# Side-chain chemistry of a minibinder against Pam3 gp18

The site on this cyanophage baseplate Pam3 plug gp18 domain-containing protein posed a mixed chemical problem. Its strands and loops placed nonpolar side chains beside charged and polar ones, so a binder had to cover the former without depriving the latter of water or hydrogen-bond partners.

Target sequence: MDYEIPLNFGNQKFNIKLGTTQYKLQLIYRAEQWYLDIFDNAENPLIAGLPMLVGDNLLVQHQHIIKGALYVLNTNEDESQTFSDLSTRIKLFWSDT

Starting 64-residue minibinder: GVRIASVRLTPTPEGKMRIRLVLEDDDGDFVLPTYVTEVPDPDDVEIKDLATRELIAIVREELQ

Predicted complex (target, then binder):
């Protein structure tokens, strides 16, 4: 199933369990776009600089690192991204299927 | 165990208010799923309070 990741307003970094594995997620706004970084439980970087773009599974080229899927929803018609869009118009979903 | 970490209120594009409970484990990791309800009038403080308290009660019963 698809599960909405509980994003807050603004740049953020938080621990979350996805499937059975603990990760740290970081969301950073820069150059007019949101980016996702993923760290393991010991804060070692696993995947950095994933653009928060609508489309296929963000993890499609990283299945050997993280099993599962991350999808972006962006309700802006032109898929533009502002700082205030995170958690409102821009959402992130985890899928275990 | 698992406990309620936060209550979040977010307006929806349809003009409703979404109320979300975020859960965390003993390590402080957020855990999925979150629990969500929506109320029709974001300016109605009483209905938001009632819906929030009802959602908390449901989640606390499920966490027992």
């Amino acid at each position: 199933m698809d599960y909405e990741i509980p994003l807050n307003f603004g740049n953020q970094k938080f621990n979350i369990k996805l499937g059975t594995t603990q990760y740290k997620l970081q969301l950073i706004y820069r150059a007019e776009q949101w980016y996702l970084d993923i760290f393991d439980n010991a804060e070692n970087p696993l995947i950095a600089g994933l653009p928060m773009l609508v489309g296929d599974n963000l993890l499609v080229q990283h299945q050997h690192i993280i099993k599962g899927a991350l999808y972006v929803l962006n309700t802006n018609e032109d898929e533009s991204q502002t700082f205030s869009d995170l958690s409102t118009r821009i959402k992130l979903f985890w899928s275990d299927t | 165990g698992v406990r309620i970490a936060s209550v979040r209120l977010t307006p929806t594009p349809e003009g409703k208010m979404r109320i979300r409970l975020v859960l965390e484990d003993d390590d402080g990791d957020f855990v999925l799923p979150t629990y969500v309800t929506e109320v029709p009038d974001p300016d109605d403080v009483e209905i938001k309070d009632l819906a929030t308290r009802e959602l908390i009660a449901i989640v606390r019963e499920e966490l027992q």

All structures and binding changes described here were computed, and none was measured. Each variant was made from the baseline, the best design up to that point, and compared with it.

## The binder's sheet, loops and helix

The first variant combined Arg20Asn with Gly28His and ranked far worse. Binder Arg20, on the second strand, had formed a salt bridge with target Glu4, while binder Gly28 had no steady target contact. The variant could not be placed reliably. Asparagine cannot form that salt bridge, but replacing a flexible glycine may also have mattered.

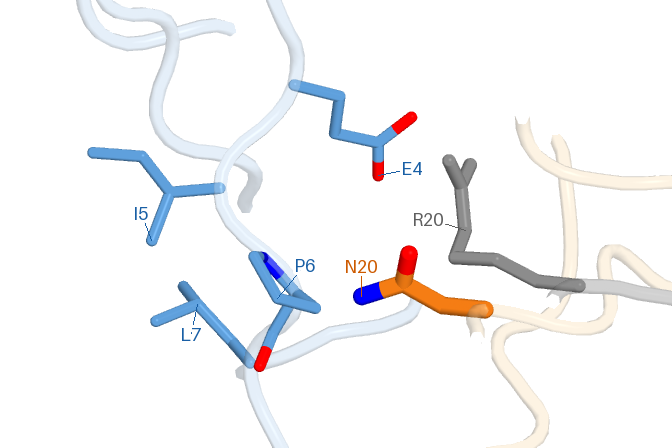
Arg20Asn laid onto the earlier pose, with the old side chain gray, the new one orange and target Glu4, Ile5, Pro6 and Leu7 blue. Throughout, dashed lines are the polar contacts of just the one model drawn; the text goes by what most predictions agree on, which may be fewer bonds.

Pro33Met was predicted to diminish binding sharply. The binder's loop proline had rested against target Tyr3, and methionine yielded no dependable pose. Proline restricts its own backbone, so it may have shaped the loop as well as supplying a contact.

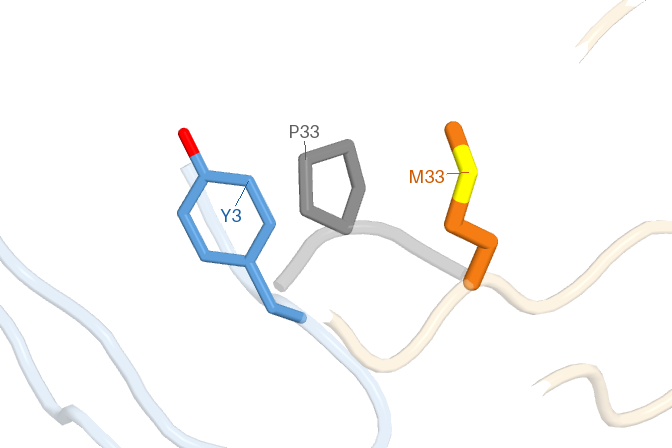
Pro33Met laid onto the earlier pose, beside target Tyr3.

With Ile56Leu, predicted affinity decreased. This position in the binder's helix had no steady target contact, and the variant's placement was uncertain, so contacts did not explain the result.

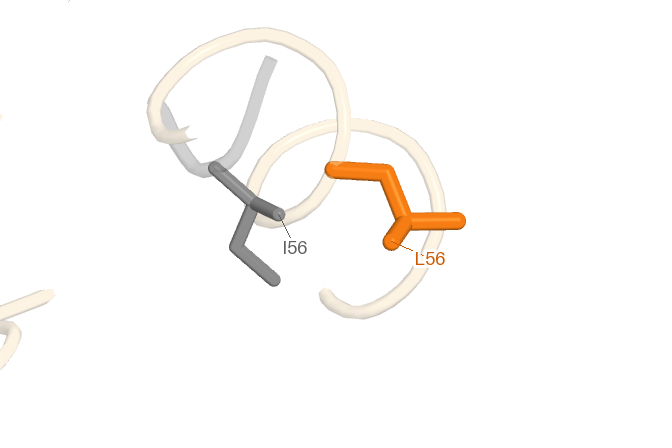
Ile56Leu, with no target residue close enough to be drawn.

Asp27Asn together with Asp29Leu made the design much less likely to bind, by the model. Both binder aspartates had hydrogen-bonded to target Gln22, and Asp29 had also lain against target Asn15, Ile16 and Gln22. No reliable pose emerged, and the two effects could not be separated.

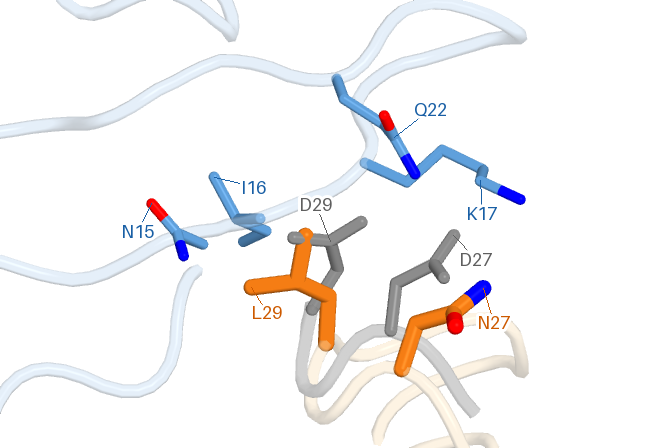
Asp27Asn and Asp29Leu laid onto the earlier pose, near target Asn15, Ile16, Lys17 and Gln22.

With Asp29Val and Val36Gln, the modelled interface improved, and this variant became the baseline. On the binder's third strand, Val29 gave up the hydrogen bond to target Gln22 but kept the earlier packing and added target Lys17. Binder Gln36, on the fourth strand, only grazed target Glu4. Elsewhere, binder Arg18 gained a salt bridge to target Glu4 and a hydrogen bond to the backbone of target Ser87, while binder Leu32 lost contact with target Ile5. Valine favors strands and can pack against the nonpolar stem of a lysine, which may have helped, although neither mutation was tested alone.

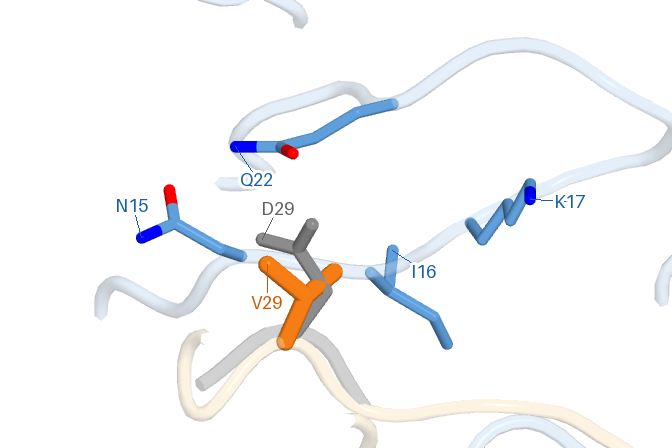
Asp29Val with target Asn15, Ile16, Lys17 and Gln22.

## The nonpolar loop and the paired strand

Leu32Pro caused a large decrease in predicted affinity. Binder Leu32 had reached from its loop into a nonpolar cluster of target Tyr3, Ile16 and Trp94. Proline, which gave no trustworthy pose, probably offered too little reach and may have distorted the loop.

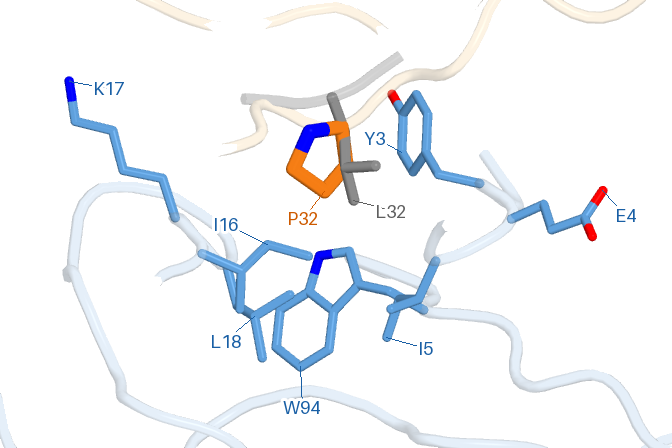
Leu32Pro among target residues including Tyr3, Ile16 and Trp94.

The pair Arg18Ala and Leu32Ala ranked far worse. Alanine removed both the charged group that had engaged target Glu4 and Ser87 and most of the side chain that had met the nonpolar cluster. The complex could not be modelled with confidence, and either loss could have been responsible.

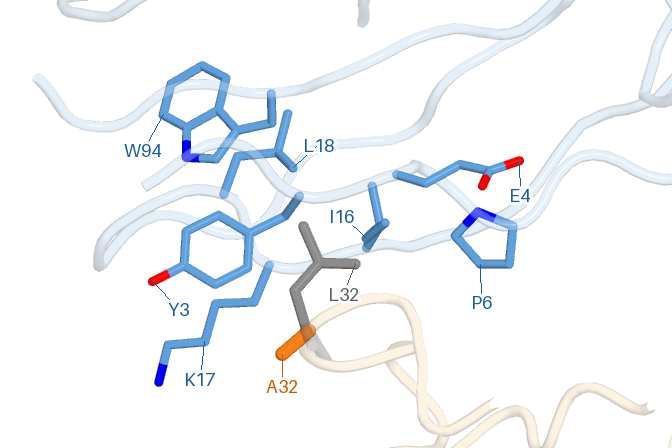
Leu32Ala laid onto the earlier pose, near target Tyr3, Ile16 and Trp94.

Phe30Ile was predicted to boost binding and was carried forward. Like phenylalanine, binder Ile30 packed against target Phe14 and Ile16 and paired its backbone with those of target Asn15 and Lys17, but it also touched target Pro6. Binder Arg20 exchanged its salt bridge with target Glu4 for a hydrogen bond to the backbone of target Leu7. Isoleucine branches at the beta carbon, next to the backbone, and this shape plausibly supported the paired strand while fitting the nonpolar surface.

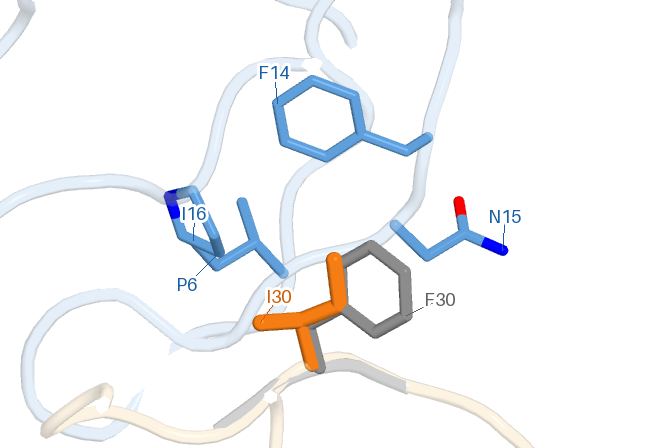
Phe30Ile with target Pro6, Phe14, Asn15 and Ile16.

When Val29Ser was combined with Ile30Trp, the modelled interface deteriorated. Binder Ser29 no longer reached target Lys17, and the bulkier Trp30 found no new partners. Binder Arg18 lost its bonds to target Glu4 and Ser87, and binder Pro13 left target Arg89. Gains elsewhere, including the restored salt bridge of binder Arg20, apparently did not compensate. Both mutations removed beta branching, a possible shared cause.

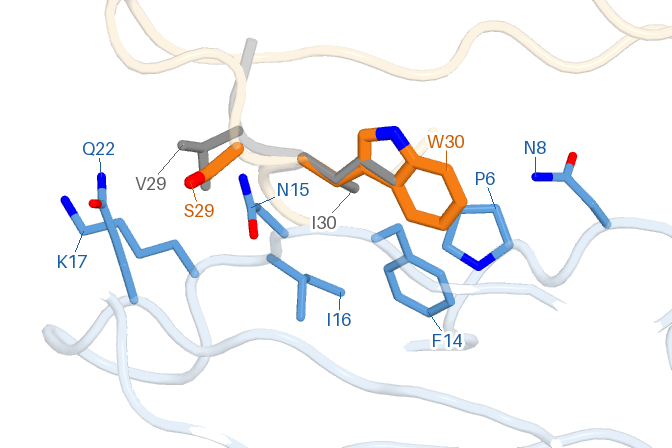
Val29Ser and Ile30Trp near target Pro6, Phe14, Ile16, Lys17 and Gln22.

## The first strand and the nonpolar contacts

Arg8Tyr greatly decreased predicted affinity. On the binder's first strand, Arg8 had hydrogen-bonded to target Asn8 and the backbone of target Pro6, whereas tyrosine merely leaned against that asparagine. Binder Arg20 also switched from target Leu7 back to Glu4. This polar spot appeared to need a long, flexible hydrogen-bond donor more than a ring.

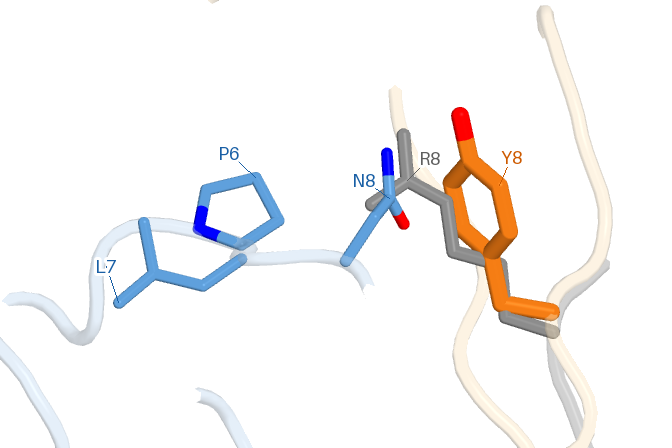
Arg8Tyr with target Pro6, Leu7 and Asn8.

Ile30Met ranked worse than the baseline. Methionine retained the same packing partners and backbone pairing, while binder Arg20 traded target Leu7 for Glu4 and Pro6. The contacts offered no clear explanation, but an unbranched, flexible side chain may have supported the strand less well.

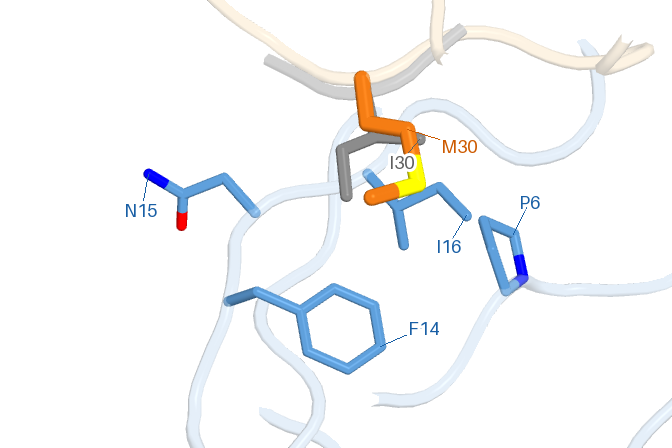
Ile30Met with target Pro6, Phe14, Asn15 and Ile16.

With Leu32Phe, the modelled interface deteriorated severely. The ring kept leucine's partners and also reached target Glu4 and Leu18, but neighboring binder Pro33 lost its contact with target Tyr3. The extra bulk may have displaced the loop, so that touching more residues came with a poorer fit.

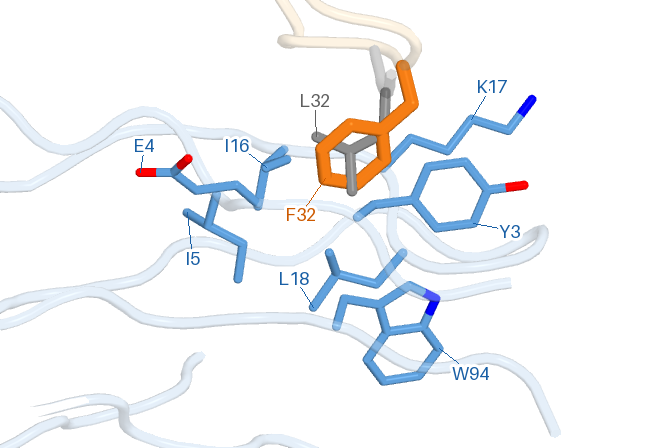
Leu32Phe among target Tyr3, Glu4, Ile5, Ile16, Leu18 and Trp94.

Pro13Glu combined with Leu32Phe was predicted to diminish binding greatly. Binder Pro13 had lain against target Arg89; glutamate formed a salt bridge with it and a hydrogen bond to target Thr75. However, binder Pro33 again lost target Tyr3, and binder Arg18 and Arg20 lost their hydrogen bonds to the target backbone. The new polar contacts did not rescue the phenylalanine variant, and their own value remained unknown.

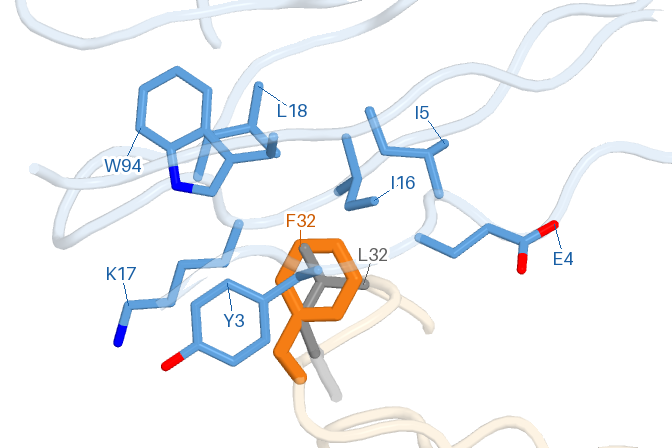
Leu32Phe in the double variant, near target Tyr3, Ile16, Leu18 and Trp94.

## The second and third strands

Leu21Val increased predicted affinity and entered the baseline. Neither residue at this position on the binder's second strand made steady contact with the target, so contacts did not account for the gain. Valine's preference for strands may have steadied the sheet.

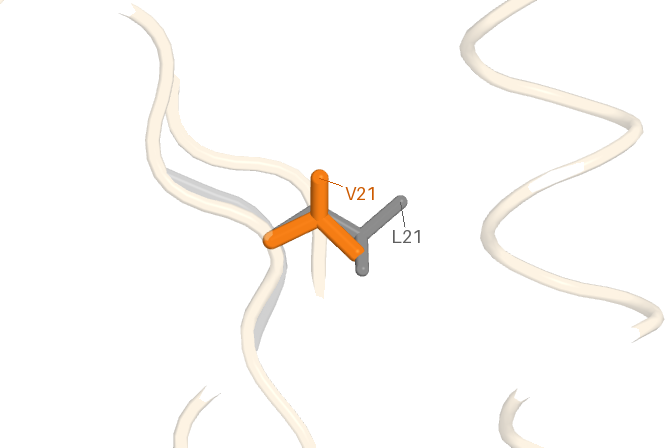
Leu21Val, with no target residue near enough to be shown.

Asp25Pro with Ile30Met left the design far less likely to bind, by the model. Binder Asp25 had formed a salt bridge with target Lys17, whose backbone paired with binder Ile30. The variant had no reliable pose. Proline removes both the charge and a backbone hydrogen-bond donor, and probably added to the penalty seen earlier with methionine alone.

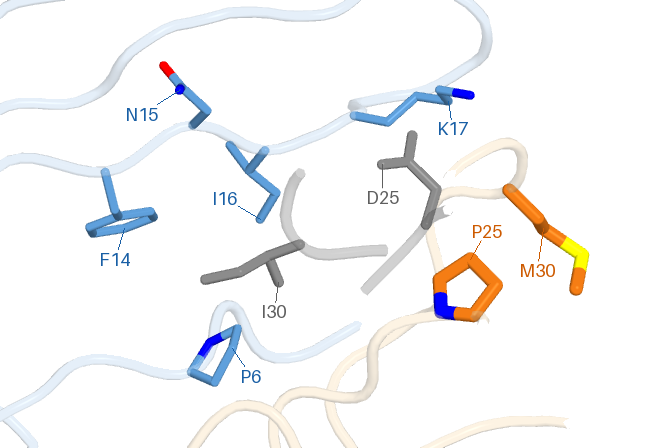
Asp25Pro and Ile30Met laid onto the earlier pose, near target Pro6, Phe14, Ile16 and Lys17.

Val29Leu lowered predicted affinity. Although larger, leucine touched only target Asn15 and Gln22, losing Ile16 and Lys17. This single mutation suggested that hydrophobicity alone was insufficient here and that bulk was best kept close to the backbone.

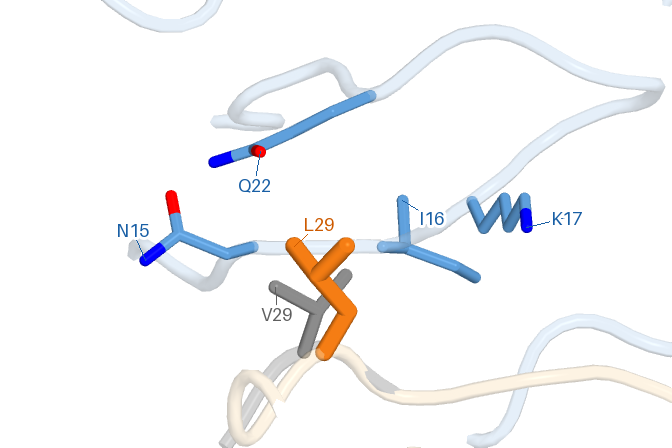
Val29Leu with target Asn15, Ile16, Lys17 and Gln22.

Arg20Met left predicted binding essentially unchanged and was not kept. Methionine replaced the hydrogen bond to the backbone of target Leu7 with packing against target Pro6. Binder Gln36 gained a hydrogen bond to target Glu4, while binder Pro13 lost target Thr88. These exchanges seemed to balance.

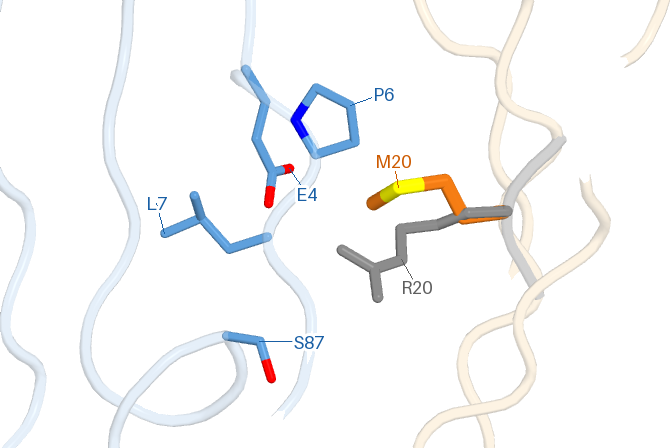
Arg20Met with target Glu4, Pro6, Leu7 and Ser87.

Arg18Trp ranked far worse. Binder Arg18 had bonded to target Glu4 and the backbone of Ser87, whereas tryptophan found no steady partner. Binder Pro13 also lost target Thr88 and Arg89, and binder Arg8 shifted its backbone partner from target Pro6 to Leu7. The bonds made by Arg18 apparently outweighed any repulsion from nearby target Lys91.

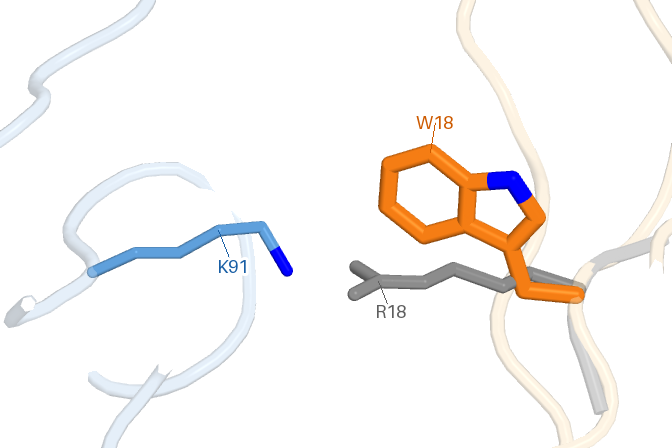
Arg18Trp near target Lys91, with the old binder laid onto the new pose.

## The whole interface

The best design carried Leu21Val, Asp29Val, Phe30Ile and Val36Gln. It ranked far better than the start, and its interface was predicted with confidence.

Final sequence: GVRIASVRLTPTPEGKMRIRVVLEDDDGVIVLPTYQTEVPDPDDVEIKDLATRELIAIVREELQ

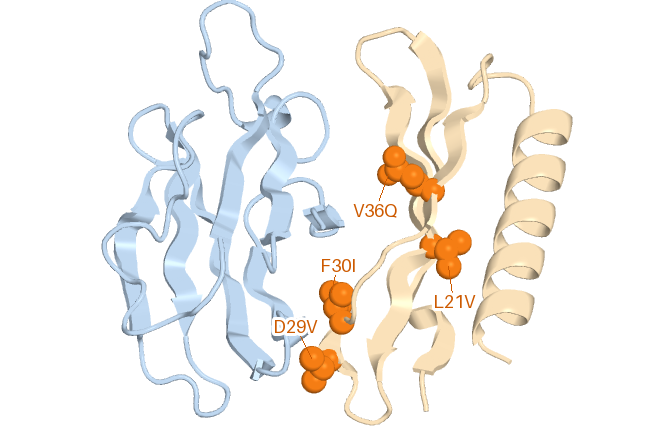
The final complex, with the target pale blue, the binder pale orange and side chains that differ from the start as orange spheres.

The predictions favored a binder strand paired with target Asn15 and Lys17 and bearing beta-branched nonpolar side chains, valine at binder position 29 and isoleucine at 30. In the following loop, they favored Leu32 against target Tyr3, Ile16 and Trp94, with proline beside it at 33. Arginines at binder positions 8 and 18 supplied hydrogen bonds to the target backbone, and the latter a salt bridge to target Glu4. Binder Asp25 complemented target Lys17, although it was never changed alone. Binder position 20 accepted arginine or methionine, and away from the contacts, valine at 21 and isoleucine at 56 were each preferred to leucine.

The predictions disfavored aromatic replacements for binder Arg8 or Arg18, leucine at 29, methionine at 30 or 33, and proline or phenylalanine at 32. At the nonpolar positions, a fitting shape appeared to matter more than added bulk.